Designing a minibinder against the Yippee domain of F37A8.5

A protein surface that mixes exposed aliphatic side chains with serines, threonine and glutamines poses an awkward problem: a binder has to cover the greasy groups without leaving their polar neighbours cut off from both water and hydrogen-bond partners. The target here, the Yippee domain of protein yippee-like F37A8.5 from Caenorhabditis elegans, offered such a site to a helical minibinder of 70 residues. All structures and binding outcomes below were predicted computationally, and none was measured.

Target sequence: RCYSCIHCRANLAAHAELISKSFQGSQGKAYLFNAVVNVGCGPAEERVLLTGLHAVADIYCEICKTTLGWKYEHAFESSQKYKEGKFIIELAHMVKDN

Starting binder: QSQAEILLDEYRNAKENYKESGESPEEAAILLQATGGHAILVRMGRLSRKELEKVLTDKEIERVLKKAAQ

The predicted pose of the binder on its target:
């Protein structure tokens, strides 16, 4: 069981790395992962997200360069710190493999 | 797309997911936590009541504005 890039089908994450299905991006539902593969990061920027201020880096598929979501670099609210070092991939950018 | 528009779109999507989930407790918790960013943008002058009204209910807007005033 894994998740792959919808555009190029590169492997992005194993199901075992899935932390939560209860996240959101501007494109709809998003999943939070502990670790990903074949993913590049842009520069970290402070951004006001739905749950408050965070430092995040946009992430993209290394193979086809399509946008995937973001990586949480820092969370300023203590309740949000569990996200640090974790990755969001929006469902609009991935497919679930068997 | 502006930061304000992004957060309003994300809230709209969260509300849709709540409906699609059959009003699950997990999605309800997401909606309760989801106004912290709106309050920050209101405090910064980057999100207006008029913009909030496009997506949020009056009750949700009151919560945002109260938090922004803190």
């Amino acid at each position: 069981r894994c998740y792959s890039c919808i555009h190029c089908r590169a492997n992005l994450a194993a199901h075992a790395e899935l932390i939560s299905k209860s996240f959101q991006g501007s494109q709809g539902k998003a999943y939070l992962f502990n670790a990903v593969v074949n993913v590049g990061c842009g520069p970290a920027e402070e951004r006001v997200l739905l749950t408050g201020l965070h430092a995040v880096a946009d992430i993209y598929c290394e193979i086809c360069k399509t946008t995937l979501g973001w990586k949480y670099e820092h969370a300023f609210e203590s309740s949000q710190k569990y996200k640090e070092g974790k990755f969001i991939i929006e469902l609009a950018h991935m497919v679930k493999d068997n | 797309q502006s930061q304000a528009e992004i957060l309003l779109d994300e809230y709209r999507n969260a509300k849709e997911n709540y409906k699609e989930s059959g009003e699950s407790p997990e999605e309800a918790a997401i909606l309760l936590q989801a106004t912290g960013g709106h309050a920050i943008l209101v405090r910064m002058g980057r999100l207006s009541r008029k913009e909030l009204e496009k997506v949020l209910t009056d009750k949700e807007i009151e919560r945002v504005l109260k938090k922004a005033a803190q």

The starting binder could not be placed on the target with confidence. Each trial applied several swaps to the working design, meaning the best design up to that point, and was compared with it. Swaps always refer to binder residues.

1. Q3E/I30K put an acid in helix 1 and a base in helix 2, at positions with no contacts yet assigned. The variant ranked worse and was dropped. It too lacked a reliable placement, so there were no contacts to explain the difference.

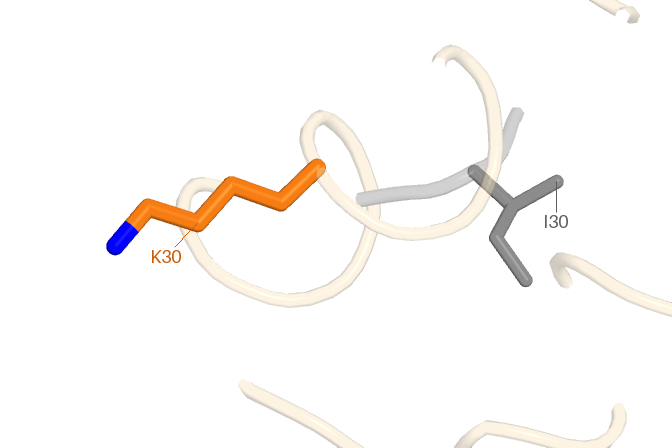
I30K, with the old binder laid onto the new pose and no target residue in drawing range; close-ups show old side chains in gray, new ones in orange and target residues in blue. Only one of the repeated predictions is pictured each time, with dashes for its possible hydrogen bonds; the text goes by what most predictions agree on, which may be fewer bonds.

2. S24N/G36N/S48T/K59E changed two loop serines, a glycine in helix 2 and a lysine in helix 4 of the still unplaced starting binder. Predicted binding was stronger, and this became the working design. In the resulting pose, binder N36 lay against target T51 and hydrogen-bonded to its backbone, while the other new residues made no steady contact. An amide can satisfy an exposed backbone group where glycine has no side chain to offer, making G36N the likeliest contributor, although it was not tested alone.

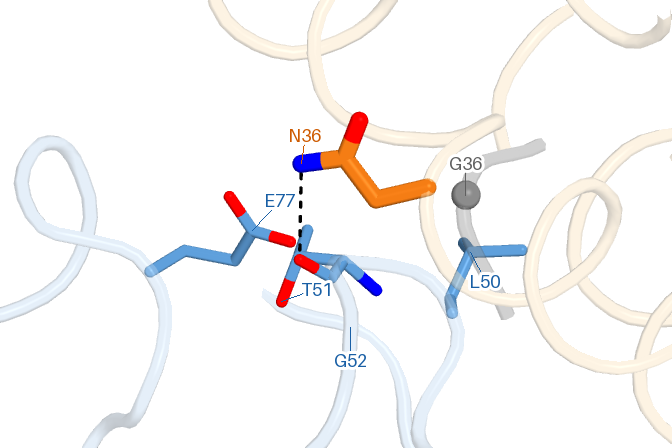
G36N beside target L50, T51, G52 and E77.

3. E10G/Q33V removed a helix 1 glutamate that rested on target L50 and a helix 2 glutamine that hydrogen-bonded to target S79. The pair was predicted to be very damaging and was discarded. No convincing pose remained. Glycine cannot cover a leucine and tends to loosen helices, and valine's side chain cannot hydrogen-bond, so either swap could have been responsible.

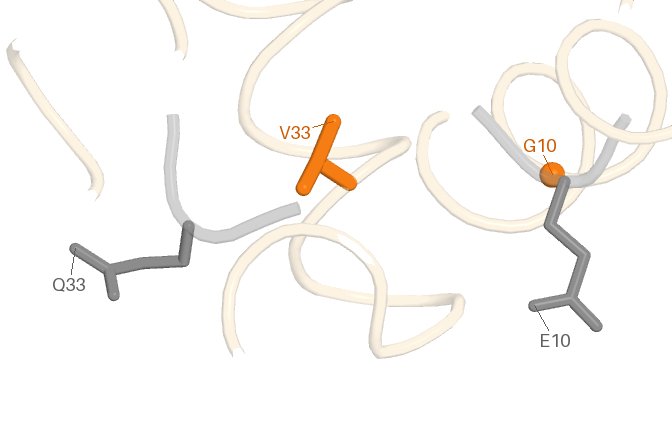
E10G and Q33V, with the old binder laid onto the new pose and no target residue in drawing range.

4. Q3L/Y11F/A34F/T35N altered both of the first two helices. Binder Y11 and A34 had packed against target L50, T35 had brushed it, and Q3 had grazed target V48. The modelled interaction got weaker, so the working design stayed. The variant had no dependable placement. A phenyl ring may have been too large for the space alanine occupied, but the other swaps could not be excluded.

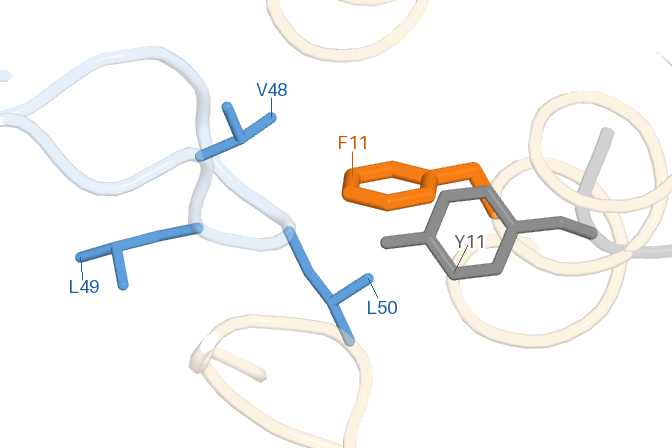
Y11F with target V48, L49 and L50, the old binder overlaid on the new pose.

5. L7F/Q33T replaced a helix 1 leucine that touched target L49 and the glutamine bonded to target S79. The swaps were predicted to be tolerated, with no clear gain, and were not kept. The pose shifted: binder F7 spread across target V48, L49 and L50, while T33 met target T51 and hydrogen-bonded to Q80. The binder's N-terminal end also reached target Q24 and G25, but binder Y11 left target L50 and N36 left target T51. Gains and losses apparently cancelled.

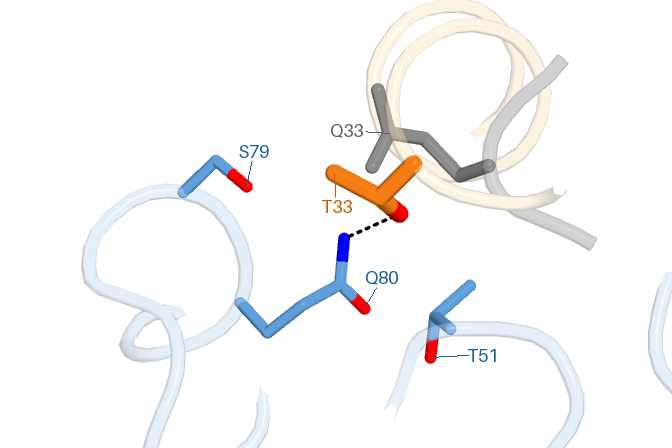
Q33T beside target T51, S79 and Q80.

6. N36G/H38L, both in helix 2, removed the amide bonded to the target's T51 backbone and a histidine at the edge of target L50. Predicted binding was much weaker, and the pair was rejected. The binder could no longer be placed reliably. Losing the hydrogen bond with nothing to compensate was a plausible cause, though the new leucine may have contributed.

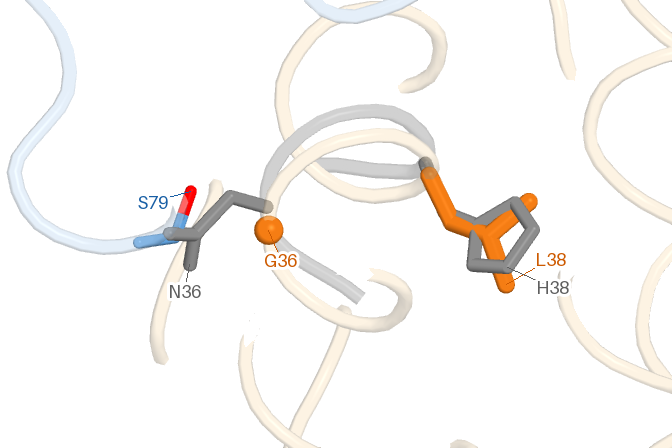
N36G and H38L with target S79, the old binder overlaid on the new pose.

7. Q33Y/N36K exchanged the helix 2 amides that bonded to target S79 and T51 for an aromatic ring and a long cation. The variant ranked far worse and was set aside. With no trustworthy pose, the reason could only be guessed: both replacements were larger and may not have fitted the original hydrogen-bond geometry.

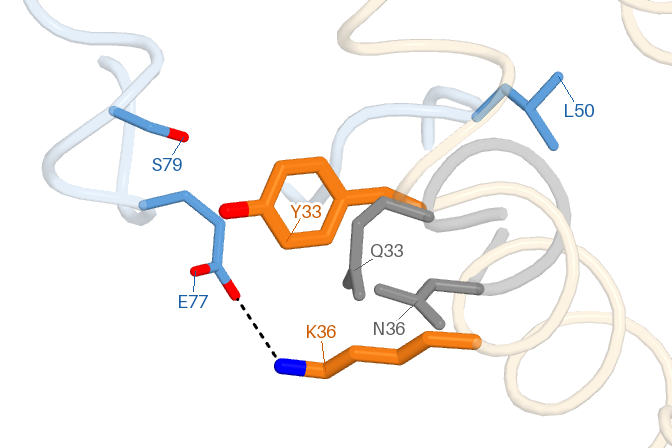
N36K and Q33Y with target L50, E77 and S79, the old binder overlaid on the new pose.

8. Q33E/H38P turned the glutamine bonded to target S79 into an acid and put proline where histidine had skimmed target L50. This was predicted to be highly advantageous and became the working design. Binder E33 kept the S79 bond and also leaned on target T51, while P38 remained marginal to L50. Earlier in helix 2, binder E26 gained hydrogen bonds to target S20 and S22, and I30 settled against S22. A carboxylate is a good acceptor for a serine hydroxyl, and proline may have adjusted the helix to bring its other end into contact. Their shares of the gain were not separated.

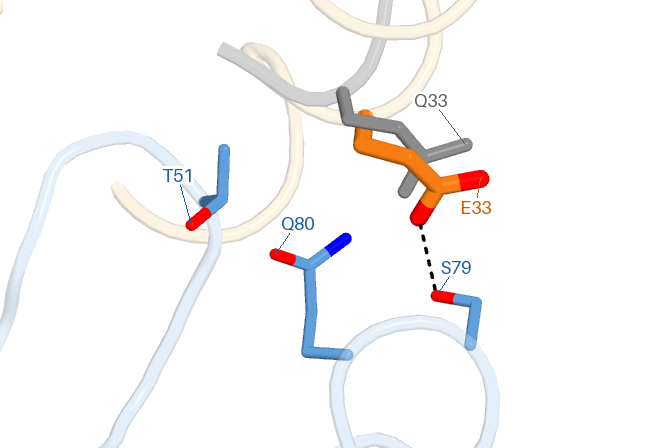
Q33E beside target T51, S79 and Q80.

9. E10K/A34W reversed a charge in helix 1 and greatly enlarged a side chain in helix 2, both at positions that touched target L50. The swaps were predicted to destabilize the complex severely and were dropped. No firm pose emerged. As with phenylalanine in trial 4, crowding at binder position 34 was a reasonable suspicion, with the charge reversal an unresolved second factor.

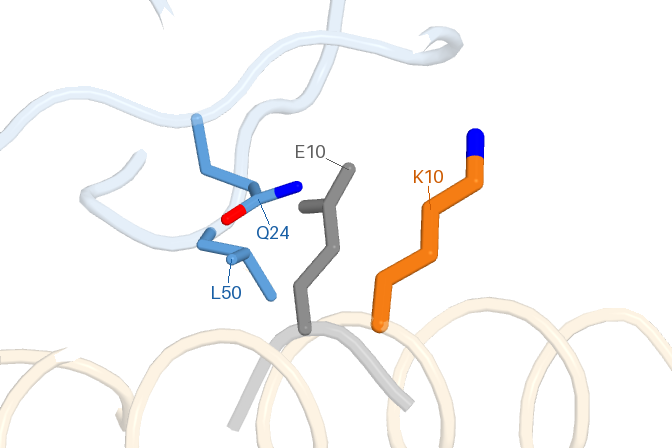
E10K with target Q24 and L50.

10. L7V/I30L/E33Y/A34W changed residues that contacted, in order, target L49, S22, the T51 and S79 pair, and L50. The modelled interaction got much weaker, leaving the working design in place. The variant's position on the target was uncertain. The aliphatic swaps were fairly conservative, so the adjacent aromatics, each seen before in a losing combination, seemed the likelier problem.

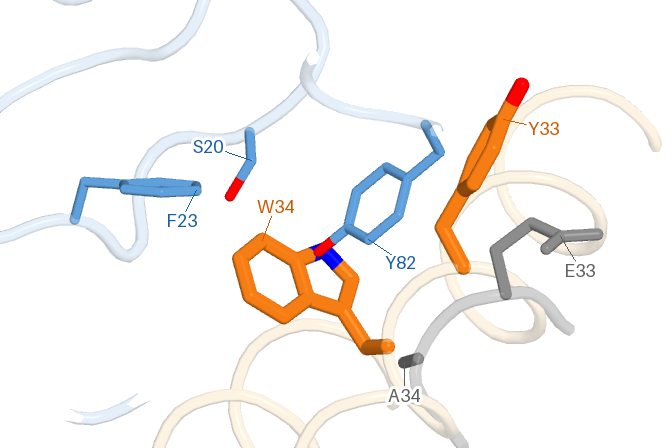
E33Y and A34W with target S20, F23 and Y82, the old binder overlaid on the new pose.

11. A14L/I30K/E33D/N36G replaced a helix 1 alanine that grazed target Q24 and L50, along with the helix 2 residues on target S22 (I30), T51 and S79 (E33), and T51 and E77 (N36). Predicted binding was about unchanged, and the swaps were not carried forward. Binder L14, D33 and G36 made only glancing contacts, but K30 hydrogen-bonded to the target's S22 backbone and lay along S22 and F23. Binder K67 formed a salt bridge with target E77, and Q3 and P38 packed against target V48 and L50, while other contacts to target L50, Q24 and S20 were lost. The new interactions probably compensated, which suggested that N36 was replaceable in a suitable setting.

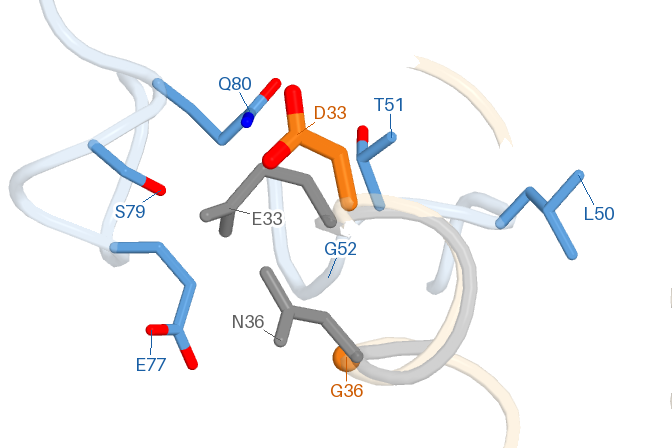
N36G and E33D with target L50, T51, G52, E77, S79 and Q80.

12. E27S/L41W shortened a glutamate that hydrogen-bonded to target S22 and enlarged a leucine that sat on target V48, at opposite ends of helix 2. The variant ranked far worse and was discarded. It gave no reliable pose. Serine may have been too short to reach its partner, or tryptophan too bulky to lie against the valine.

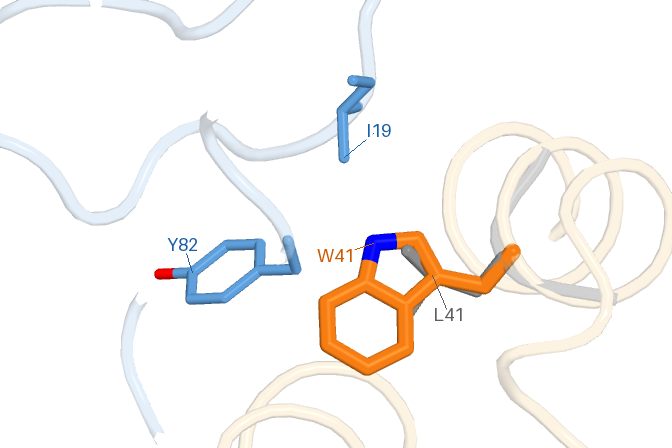
L41W with target I19 and Y82, the old binder overlaid on the new pose.

13. L7I/N13Q changed, in helix 1, the leucine on target L49 and an asparagine that both touched and hydrogen-bonded to target Q24. The pair was predicted to stabilize the complex and was adopted into the working design. Binder I7 still met L49, and Q13 still lay against Q24, though without the hydrogen bond. These contacts did not explain the gain.

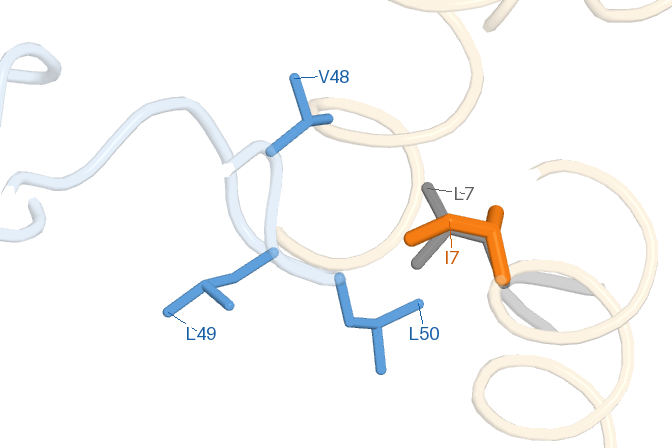
L7I beside target V48, L49 and L50.

14. E26Q/I40H neutralized the helix 2 acid bonded to target S20 and S22 and replaced an isoleucine nestled against target V48, G52 and L53. Predicted binding was far weaker, and neither swap was kept. Binder Q26 had no steady contact, and H40 reached V48 and L53 but not G52. Binder E27 and I30 also left target S22, and E10 lost its backbone hydrogen bond with target Q24. New contacts from binder I7 to target L50 and K67 to target E77 evidently did not offset this. Release of the serine loop and a polar ring on an aliphatic patch were both credible causes.

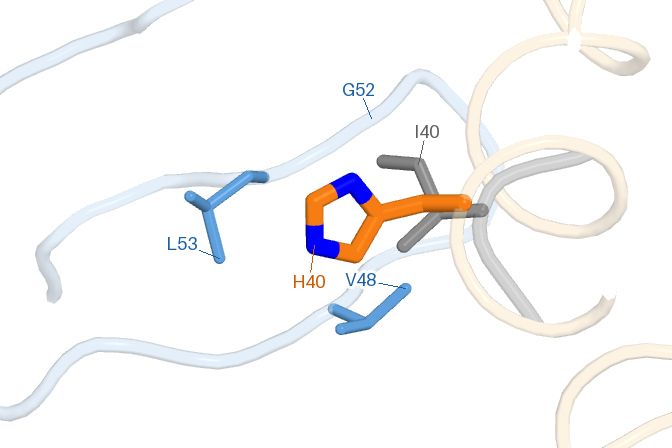
I40H beside target V48, G52 and L53.

15. Q13N/E23I/A34H/E59K altered the glutamine on target Q24, the alanine on target L50, and glutamates in a loop and helix 4 that had no steady partner. The set was predicted to be very damaging and was rejected. The binder lost its defined placement. Histidine was another ring at position 34 in a losing variant, consistent with a shortage of room there.

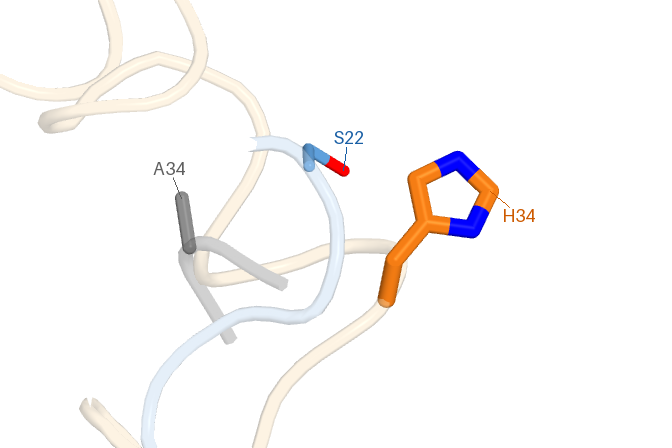
A34H with target S22, the old binder overlaid on the new pose.

16. E33Y/G37L replaced the acid at target T51 and S79 and a helix 2 glycine whose backbone hydrogen-bonded to that of target L50. The variant ranked far worse and was dropped. No pose could be trusted. Backbones must approach closely to bond, which a leucine side chain could prevent, but tyrosine at 33 had also accompanied large losses twice before.

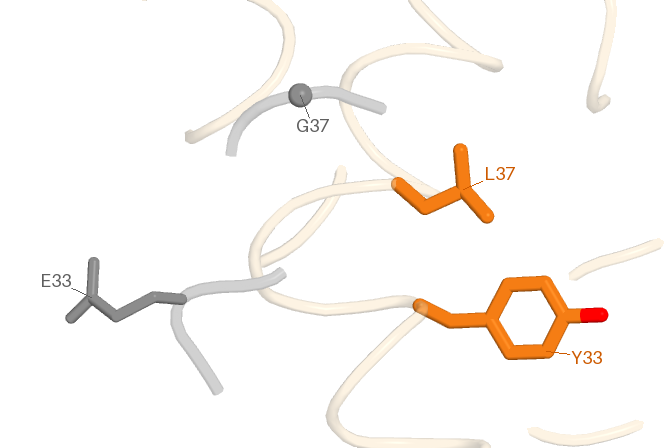
E33Y and G37L, with the old binder laid onto the new pose and no target residue in drawing range.

17. E10L/A14L made helix 1 more hydrophobic. Binder E10 had covered target L50 and made a backbone hydrogen bond with target Q24, while A14 had only brushed both. The modelled interaction got much weaker, and the working design stood. Binder L10 still covered L50 but lacked the Q24 bond, and L14 added little. Binder I7 moved from target L49 to L50, Q13 traded packing on target Q24 for a hydrogen bond, N17 also bonded to Q24, and E27 lost target S22. Since A14L had been tolerated within trial 11, E10L was the stronger suspect, perhaps through a shift in how the helices sat.

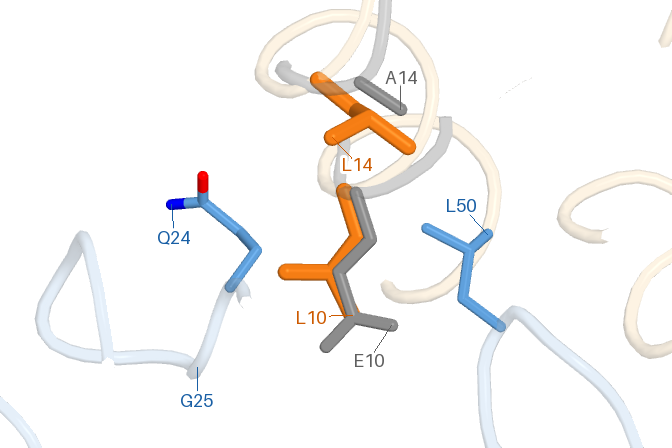
E10L and A14L with target Q24, G25 and L50.

The best design overall came from trial 13 and carried L7I/N13Q/S24N/Q33E/G36N/H38P/S48T/K59E. It ranked far better than the start, although its predicted interface was only moderately confident.

Final binder: QSQAEIILDEYRQAKENYKESGENPEEAAILLEATNGPAILVRMGRLTRKELEKVLTDEEIERVLKKAAQ

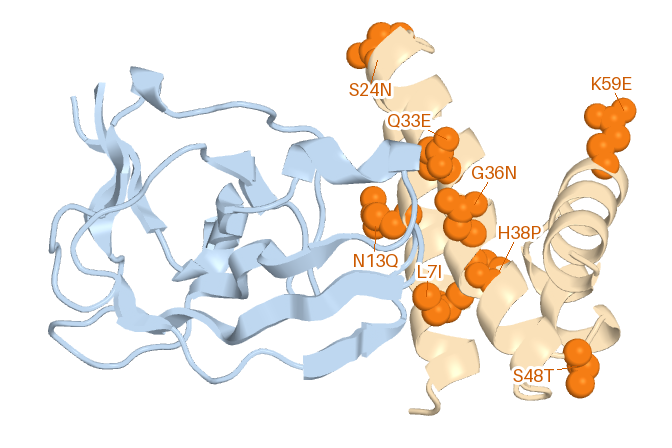
The whole final complex, with the target in pale blue, the binder in pale orange and side chains that differ from the start as orange spheres.

The predictions favored a binder that covered the target's V48 to L53 stretch with closely fitted side chains: I7 on target L49, E10, Y11 and A34 around target L50, and aliphatic I40 and L41 on target V48, with I40 also reaching G52 and L53. Small residues suited the closest approach, with alanine at binder position 34 and glycine at 37, whose backbone bonded to that of target L50.

Around this patch they favored polar partners: glutamates at binder positions 26 and 27 for the target's S20 and S22 loop, glutamate at 33 (introduced with proline at 38) for target S79, asparagine at 36 for the target's T51 backbone, and E10 and Q13 beside target Q24. Smaller residues at 33 and 36 were tolerated when other contacts appeared. The predictions disfavored every combination containing a ring at 34, tyrosine at 33 or a replacement for E10, as well as the single trials that put leucine at 37, histidine at 40 or tryptophan at 41. Because swaps always came in groups, each of these preferences remained an inference.